# Fitting a nanobody to a PemK/MazF toxin

A surface that mixes hydrophobic side chains with charged ones poses a double problem: a binder must cover the nonpolar groups without stranding polar ones away from water. The site considered here, on a type II toxin-antitoxin system PemK/MazF family toxin from Pediococcus pentosaceus, set tyrosine, valine and leucine among arginines, lysines and a glutamate. All structures and binding effects below were model predictions, and experiments might show something different.

Target sequence: MAEIKRGDIYYVRLKKTGNHIQEGVRPCLVIQNDKGNEHSPNTIVAPITTAIKNKLATHVRIPYGRAIRGTILCEAVVTISKNSILKNRKSDHLSEETMSKVDEALKISVGL

Starting nanobody: EVQLVESGGGLVQAGGSLRLSCVASGIDVSLRVMAWYRQPPGNERDWVATIVGDYLVYADSVKGRFTVSRDNAKNTLYLQMNSLEPEDTATYYCWDQNNDIWGQGTLVTVSS

Numbering runs sequentially along each chain, without an antibody scheme. Initially, the binder's CDR1 and CDR2 loops covered target Y11, V25 and L86, while CDR3 reached target R69. Binder W47 lay against target R13, E23 and G24, and binder D60 formed salt bridges with target R13 and K15. Each step mutated the baseline, the best binder so far, and only improvements were carried forward.

## 1. N99D

In CDR3, N99 hydrogen-bonded to target R69. With aspartate there, predicted binding was essentially unchanged. A salt bridge to R69 formed, perhaps offset by the loss of binder N98's hydrogen bond to target Y11.

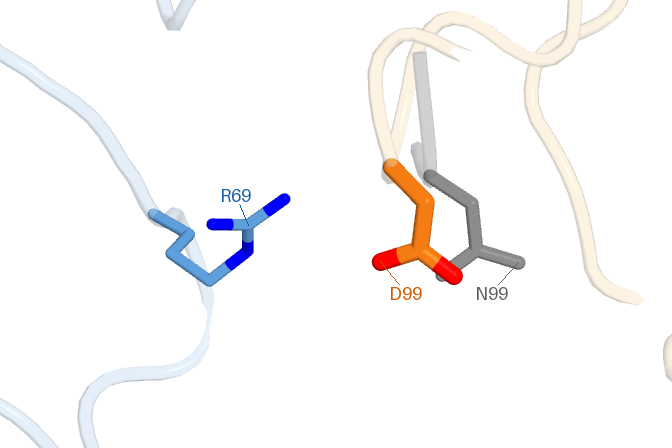
N99D beside target R69, with the old side chain gray, the new one orange and the target blue. Dashes in these pictures mark polar contacts in a single prediction; the text follows the consensus of the predictions, so the two can differ.

## 2. V52L

V52 in CDR2 rested against target Y11, L86 and R89. Leucine ranked about the same. It traded R89 for target K87, and further contacts appeared elsewhere without evident benefit.

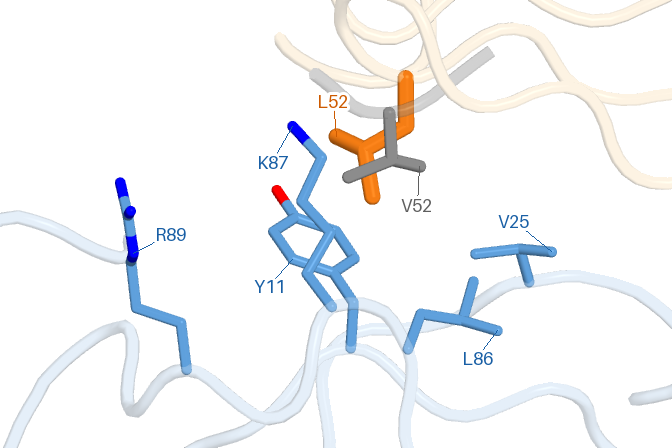
V52L with target Y11, V25, L86, K87 and R89.

## 3. V57W

CDR2's V57 packed against target R13 and V25. Tryptophan sharply reduced predicted binding. The nanobody could no longer be placed reliably, possibly because the bulky indole did not fit where valine had.

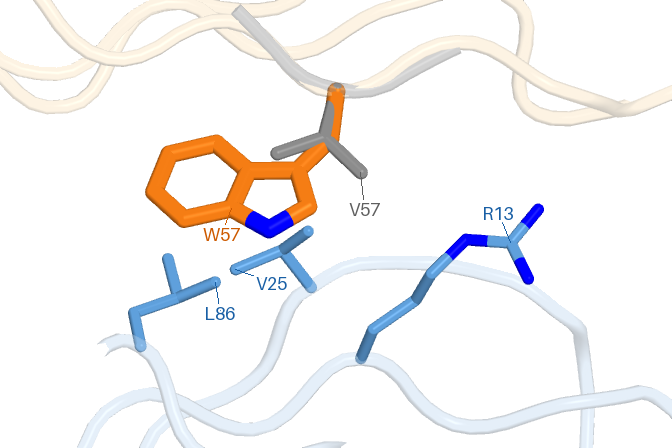
V57W overlaid on the baseline pose, with target R13, V25 and L86.

## 4. A59Y and Q97I

A59 in CDR2 grazed target R13 and E23, while Q97 in CDR3 hydrogen-bonded to the backbone of target V25. The pair left the ranking much as it was. Tyrosine packed against E23, but isoleucine could not keep glutamine's bond, so gains and losses may have cancelled.

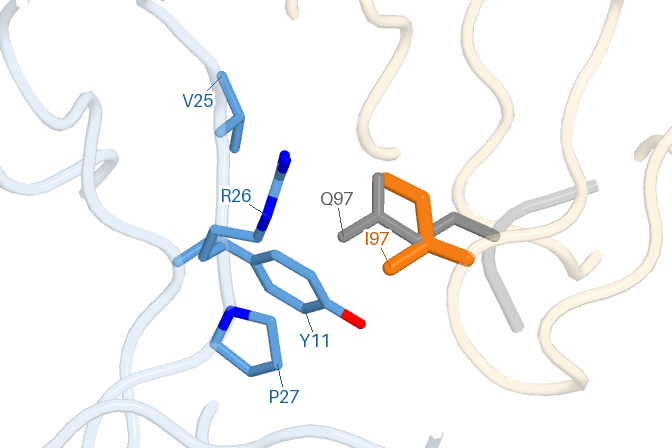
Q97I with target Y11, V25, R26 and P27.

## 5. V33T

V33 in CDR1 leaned on target Y11. The modelled interface improved with threonine, and this variant became the baseline. Threonine kept the packing and added a hydrogen bond to Y11, suggesting that a hydroxyl on a valine-sized side chain suited this partly polar neighbor. CDR3 also gained contacts with target T50 and A51, though binder N98 lost its bond to Y11.

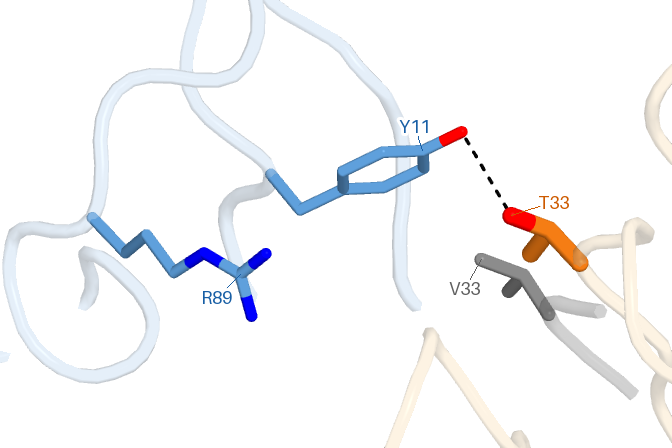
V33T with target Y11 and R89.

## 6. T50V

The binder's own T50, in CDR2, sat against target V25. Valine ranked far worse and yielded no dependable pose. Because the two side chains are similar in shape, the hydroxyl probably mattered, although the contacts did not reveal why.

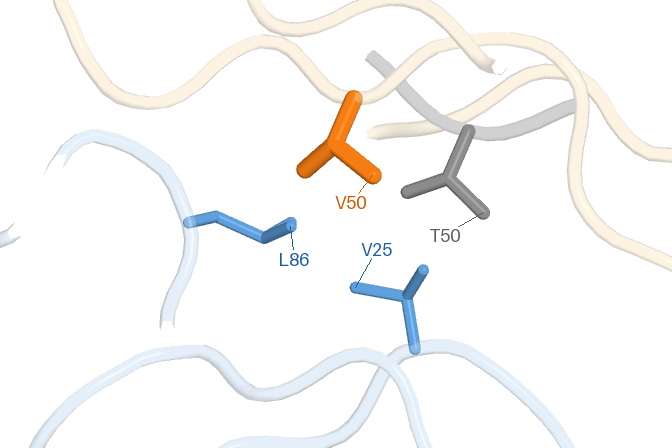
Binder T50V with target V25 and L86.

## 7. D100N

D100 in CDR3 packed against target T50 and A51. Predicted binding held steady with asparagine. Both contacts persisted, implying that they did not require a charge.

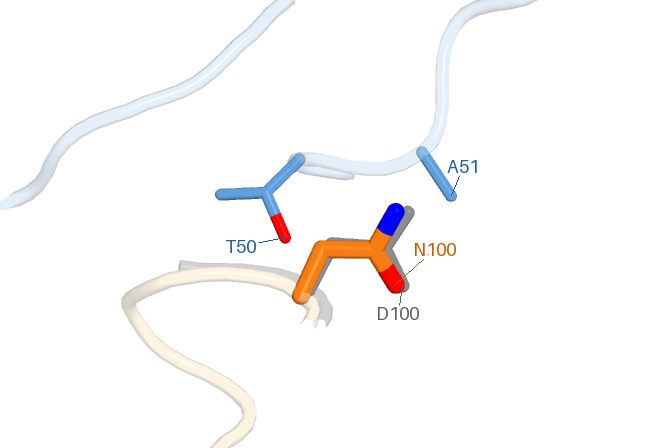
D100N with target T50 and A51.

## 8. N98D

By now, CDR3's N98 only brushed target Y11, T50 and R69. Aspartate improved predicted binding and joined V33T in the baseline. D98 made a backbone hydrogen bond to R69, and its negative charge plausibly complemented that arginine, although no salt bridge appeared.

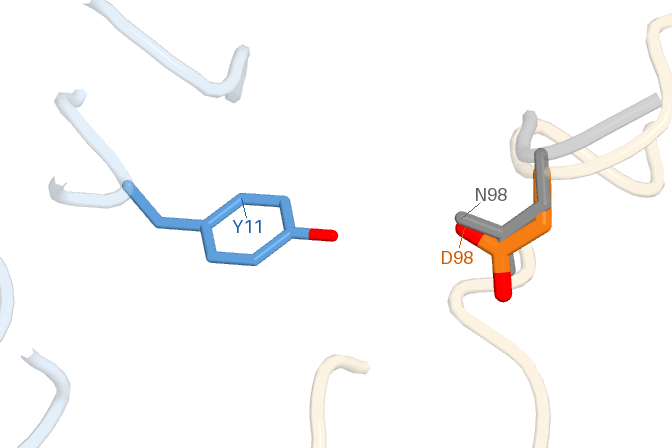
N98D with target Y11.

## 9. Y55F and D98L

Y55 in CDR2 touched target K87 and R89 and hydrogen-bonded to the K87 backbone; binder D98 had its backbone bond to target R69. With both mutations, the modelled interface deteriorated. F55 lay against R89 and L98 against R69, but both bonds vanished, as did those from binder Q97 to target V25 and T50. Lost polar interactions were a likely cause, though neither mutation could be blamed alone.

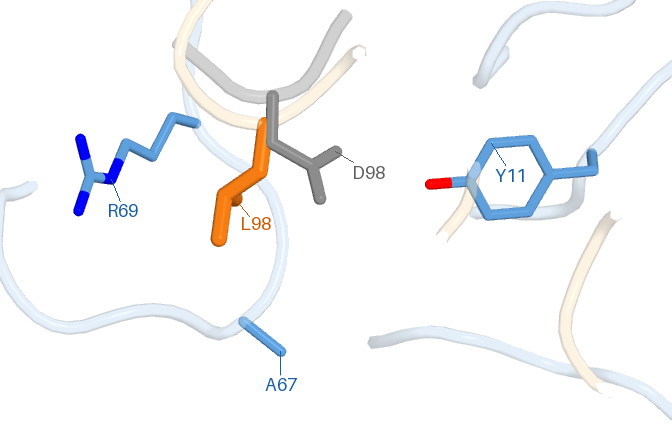
D98L with target Y11, A67 and R69.

## 10. G53F

G53 in CDR2 scarcely reached target R89. Phenylalanine made no appreciable difference to the ranking. Its ring settled against target Y11 and R89, so there seemed to be room here but little reward for filling it.

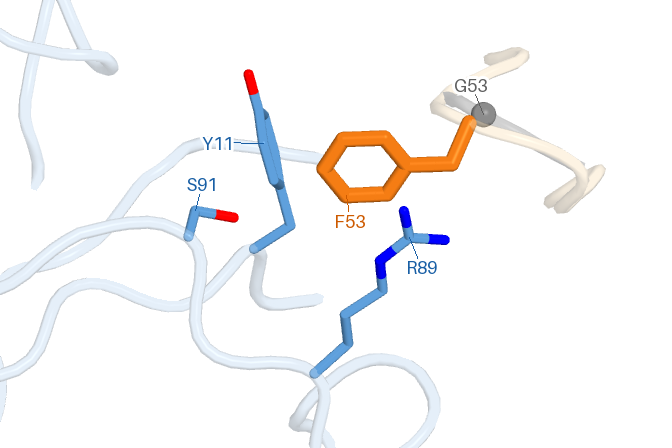
G53F with target Y11, R89 and S91.

## 11. T33K

T33 in CDR1 hydrogen-bonded to target Y11. Predicted binding was greatly reduced with lysine, and no convincing pose emerged. A long, charged side chain probably fitted poorly where compact valine and threonine had been accepted.

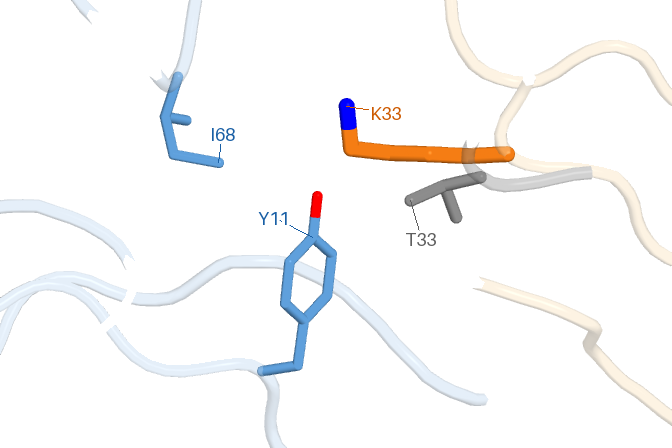
T33K with target Y11 and I68.

## 12. N99L

Binder N99 still hydrogen-bonded to target R69. Leucine ranked level with the baseline. It hardly contacted the arginine, which, together with step 1, suggested that a polar link from this position was dispensable.

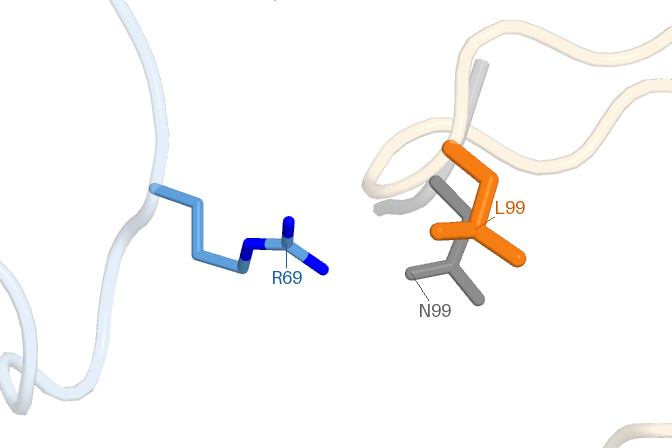
N99L with target R69.

## 13. Y58E

Y58 in CDR2 made only glancing contact with target R13. Glutamate left predicted binding unchanged. It remained just as marginal, apparently too poorly placed to form a salt bridge.

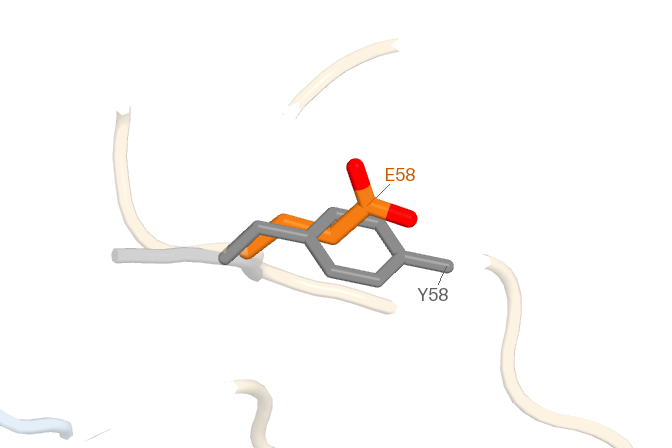
Y58E, with no target residue near enough to draw.

## 14. D98P

Binder D98 linked CDR3 to target R69 through a backbone hydrogen bond. The proline variant ranked worse. That bond disappeared, along with binder Q97's bond to target V25. Proline lacks both the charge and the backbone NH, and it constrains a loop; any of these could have contributed.

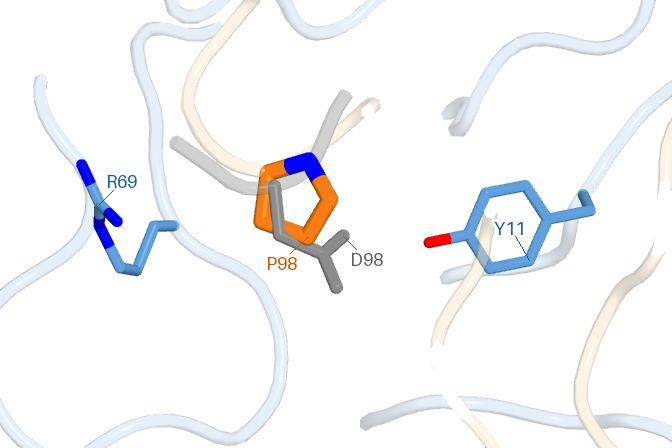
D98P with target Y11 and R69.

## 15. Q97S

Binder Q97 hydrogen-bonded to the backbone of target V25 and, through its own backbone, to target T50. Serine reduced predicted binding. Only the T50 bond survived. Since isoleucine had also lost the V25 bond in step 4 without a net penalty, albeit alongside another mutation, serine's small size may have mattered more.

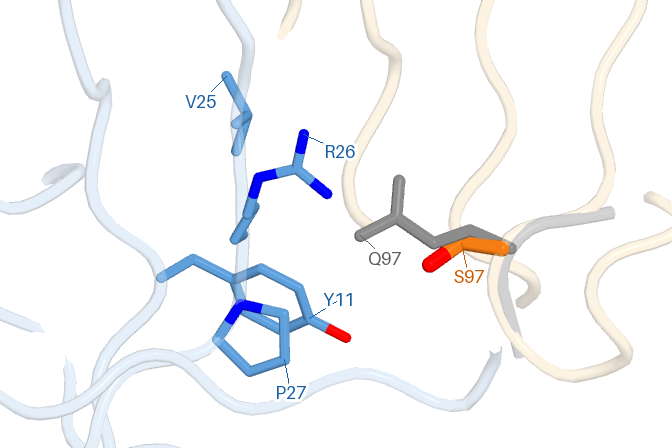
Q97S with target Y11, V25, R26 and P27.

## 16. N99T and D100N

In CDR3, N99 bonded to target R69, and D100 rested on target T50 and A51. The double mutant ranked better and became the baseline. T99 had no lasting target contact, while N100 kept the existing packing. Binder Q97 exchanged its bond to target V25 for one to target Y11 and packed against target P27, and framework R45 gained a backbone bond to target Q22.

The benefit may therefore have come indirectly, through a resettled loop. D100N alone had been neutral, but on an earlier baseline, so the credit could not be divided.

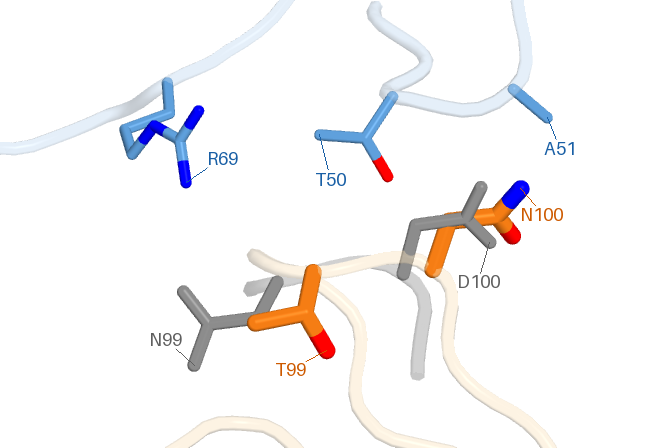
N99T and D100N with target T50, A51 and R69.

## 17. T33S and T50D

Binder T33 packed against and hydrogen-bonded to target Y11, while binder T50 touched target V25. The modelled interface deteriorated severely, leaving the pose uncertain. Serine removed a methyl group and aspartate brought charge to a hydrophobic contact; either or both could have been responsible.

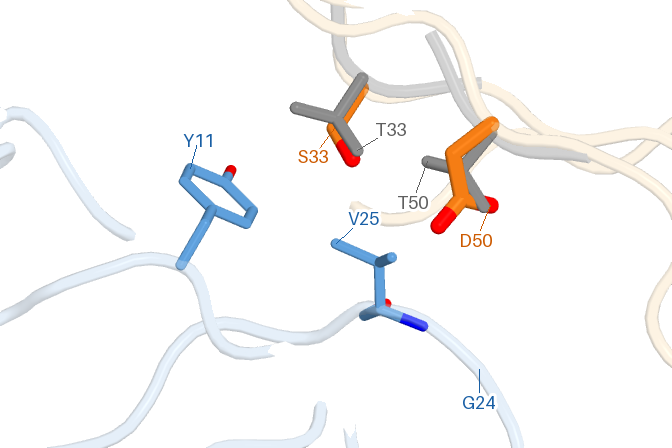
T33S and T50D overlaid on the baseline pose, with target Y11, G24 and V25.

## 18. D54Y and V57I

In CDR2, D54 skimmed target K87, and V57 lay against target V25 and L86. Together the mutations reduced predicted binding. Y54 found no steady partner and I57 retained valine's, so the contacts left the decline unexplained. Crowding at position 57 would agree with step 3, but was not isolated.

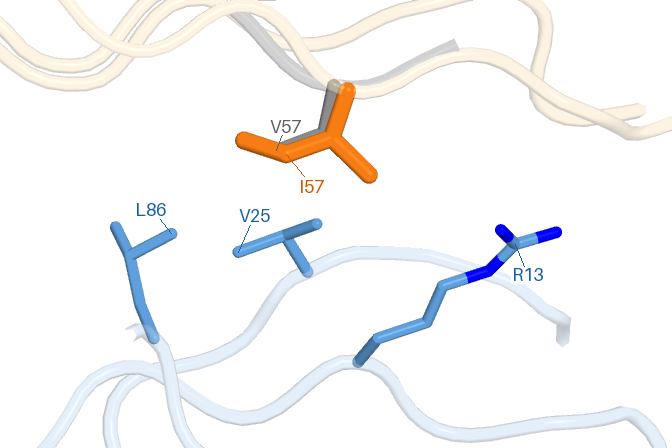
V57I with target R13, V25 and L86.

## The resulting design

The best design came from step 16 and carried V33T, N98D, N99T and D100N. It ranked far better than the start, with a confidently predicted interface.

Final nanobody: EVQLVESGGGLVQAGGSLRLSCVASGIDVSLRTMAWYRQPPGNERDWVATIVGDYLVYADSVKGRFTVSRDNAKNTLYLQMNSLEPEDTATYYCWDQDTNIWGQGTLVTVSS

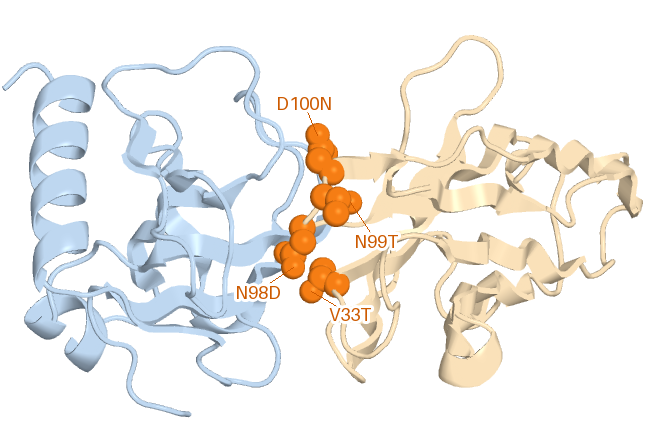
The final complex, with the target pale blue, the binder pale orange and the mutated side chains as orange spheres.

## What this target wanted from a binder

The predictions favored compact side chains over the target's strands: threonine at binder position 33 to pack and hydrogen-bond with target Y11, and threonine at 50 and valine at 57 against target V25. Binder W47 and D60 supplied packing and a salt bridge at target R13, although neither was varied.

In CDR3, they favored glutamine at 97, reaching target Y11 and P27, aspartate at 98 beside target R69, and threonine paired with asparagine at 99 and 100. Binder positions 52, 53 and 58 tolerated the mutations tried without benefiting.

The clearest things to avoid, according to the predictions, were lysine at binder position 33, valine at 50 and tryptophan at 57, followed by serine at 97 and proline at 98. Overall, the modelled site rewarded close fit and well-placed polar groups more than added hydrophobic bulk.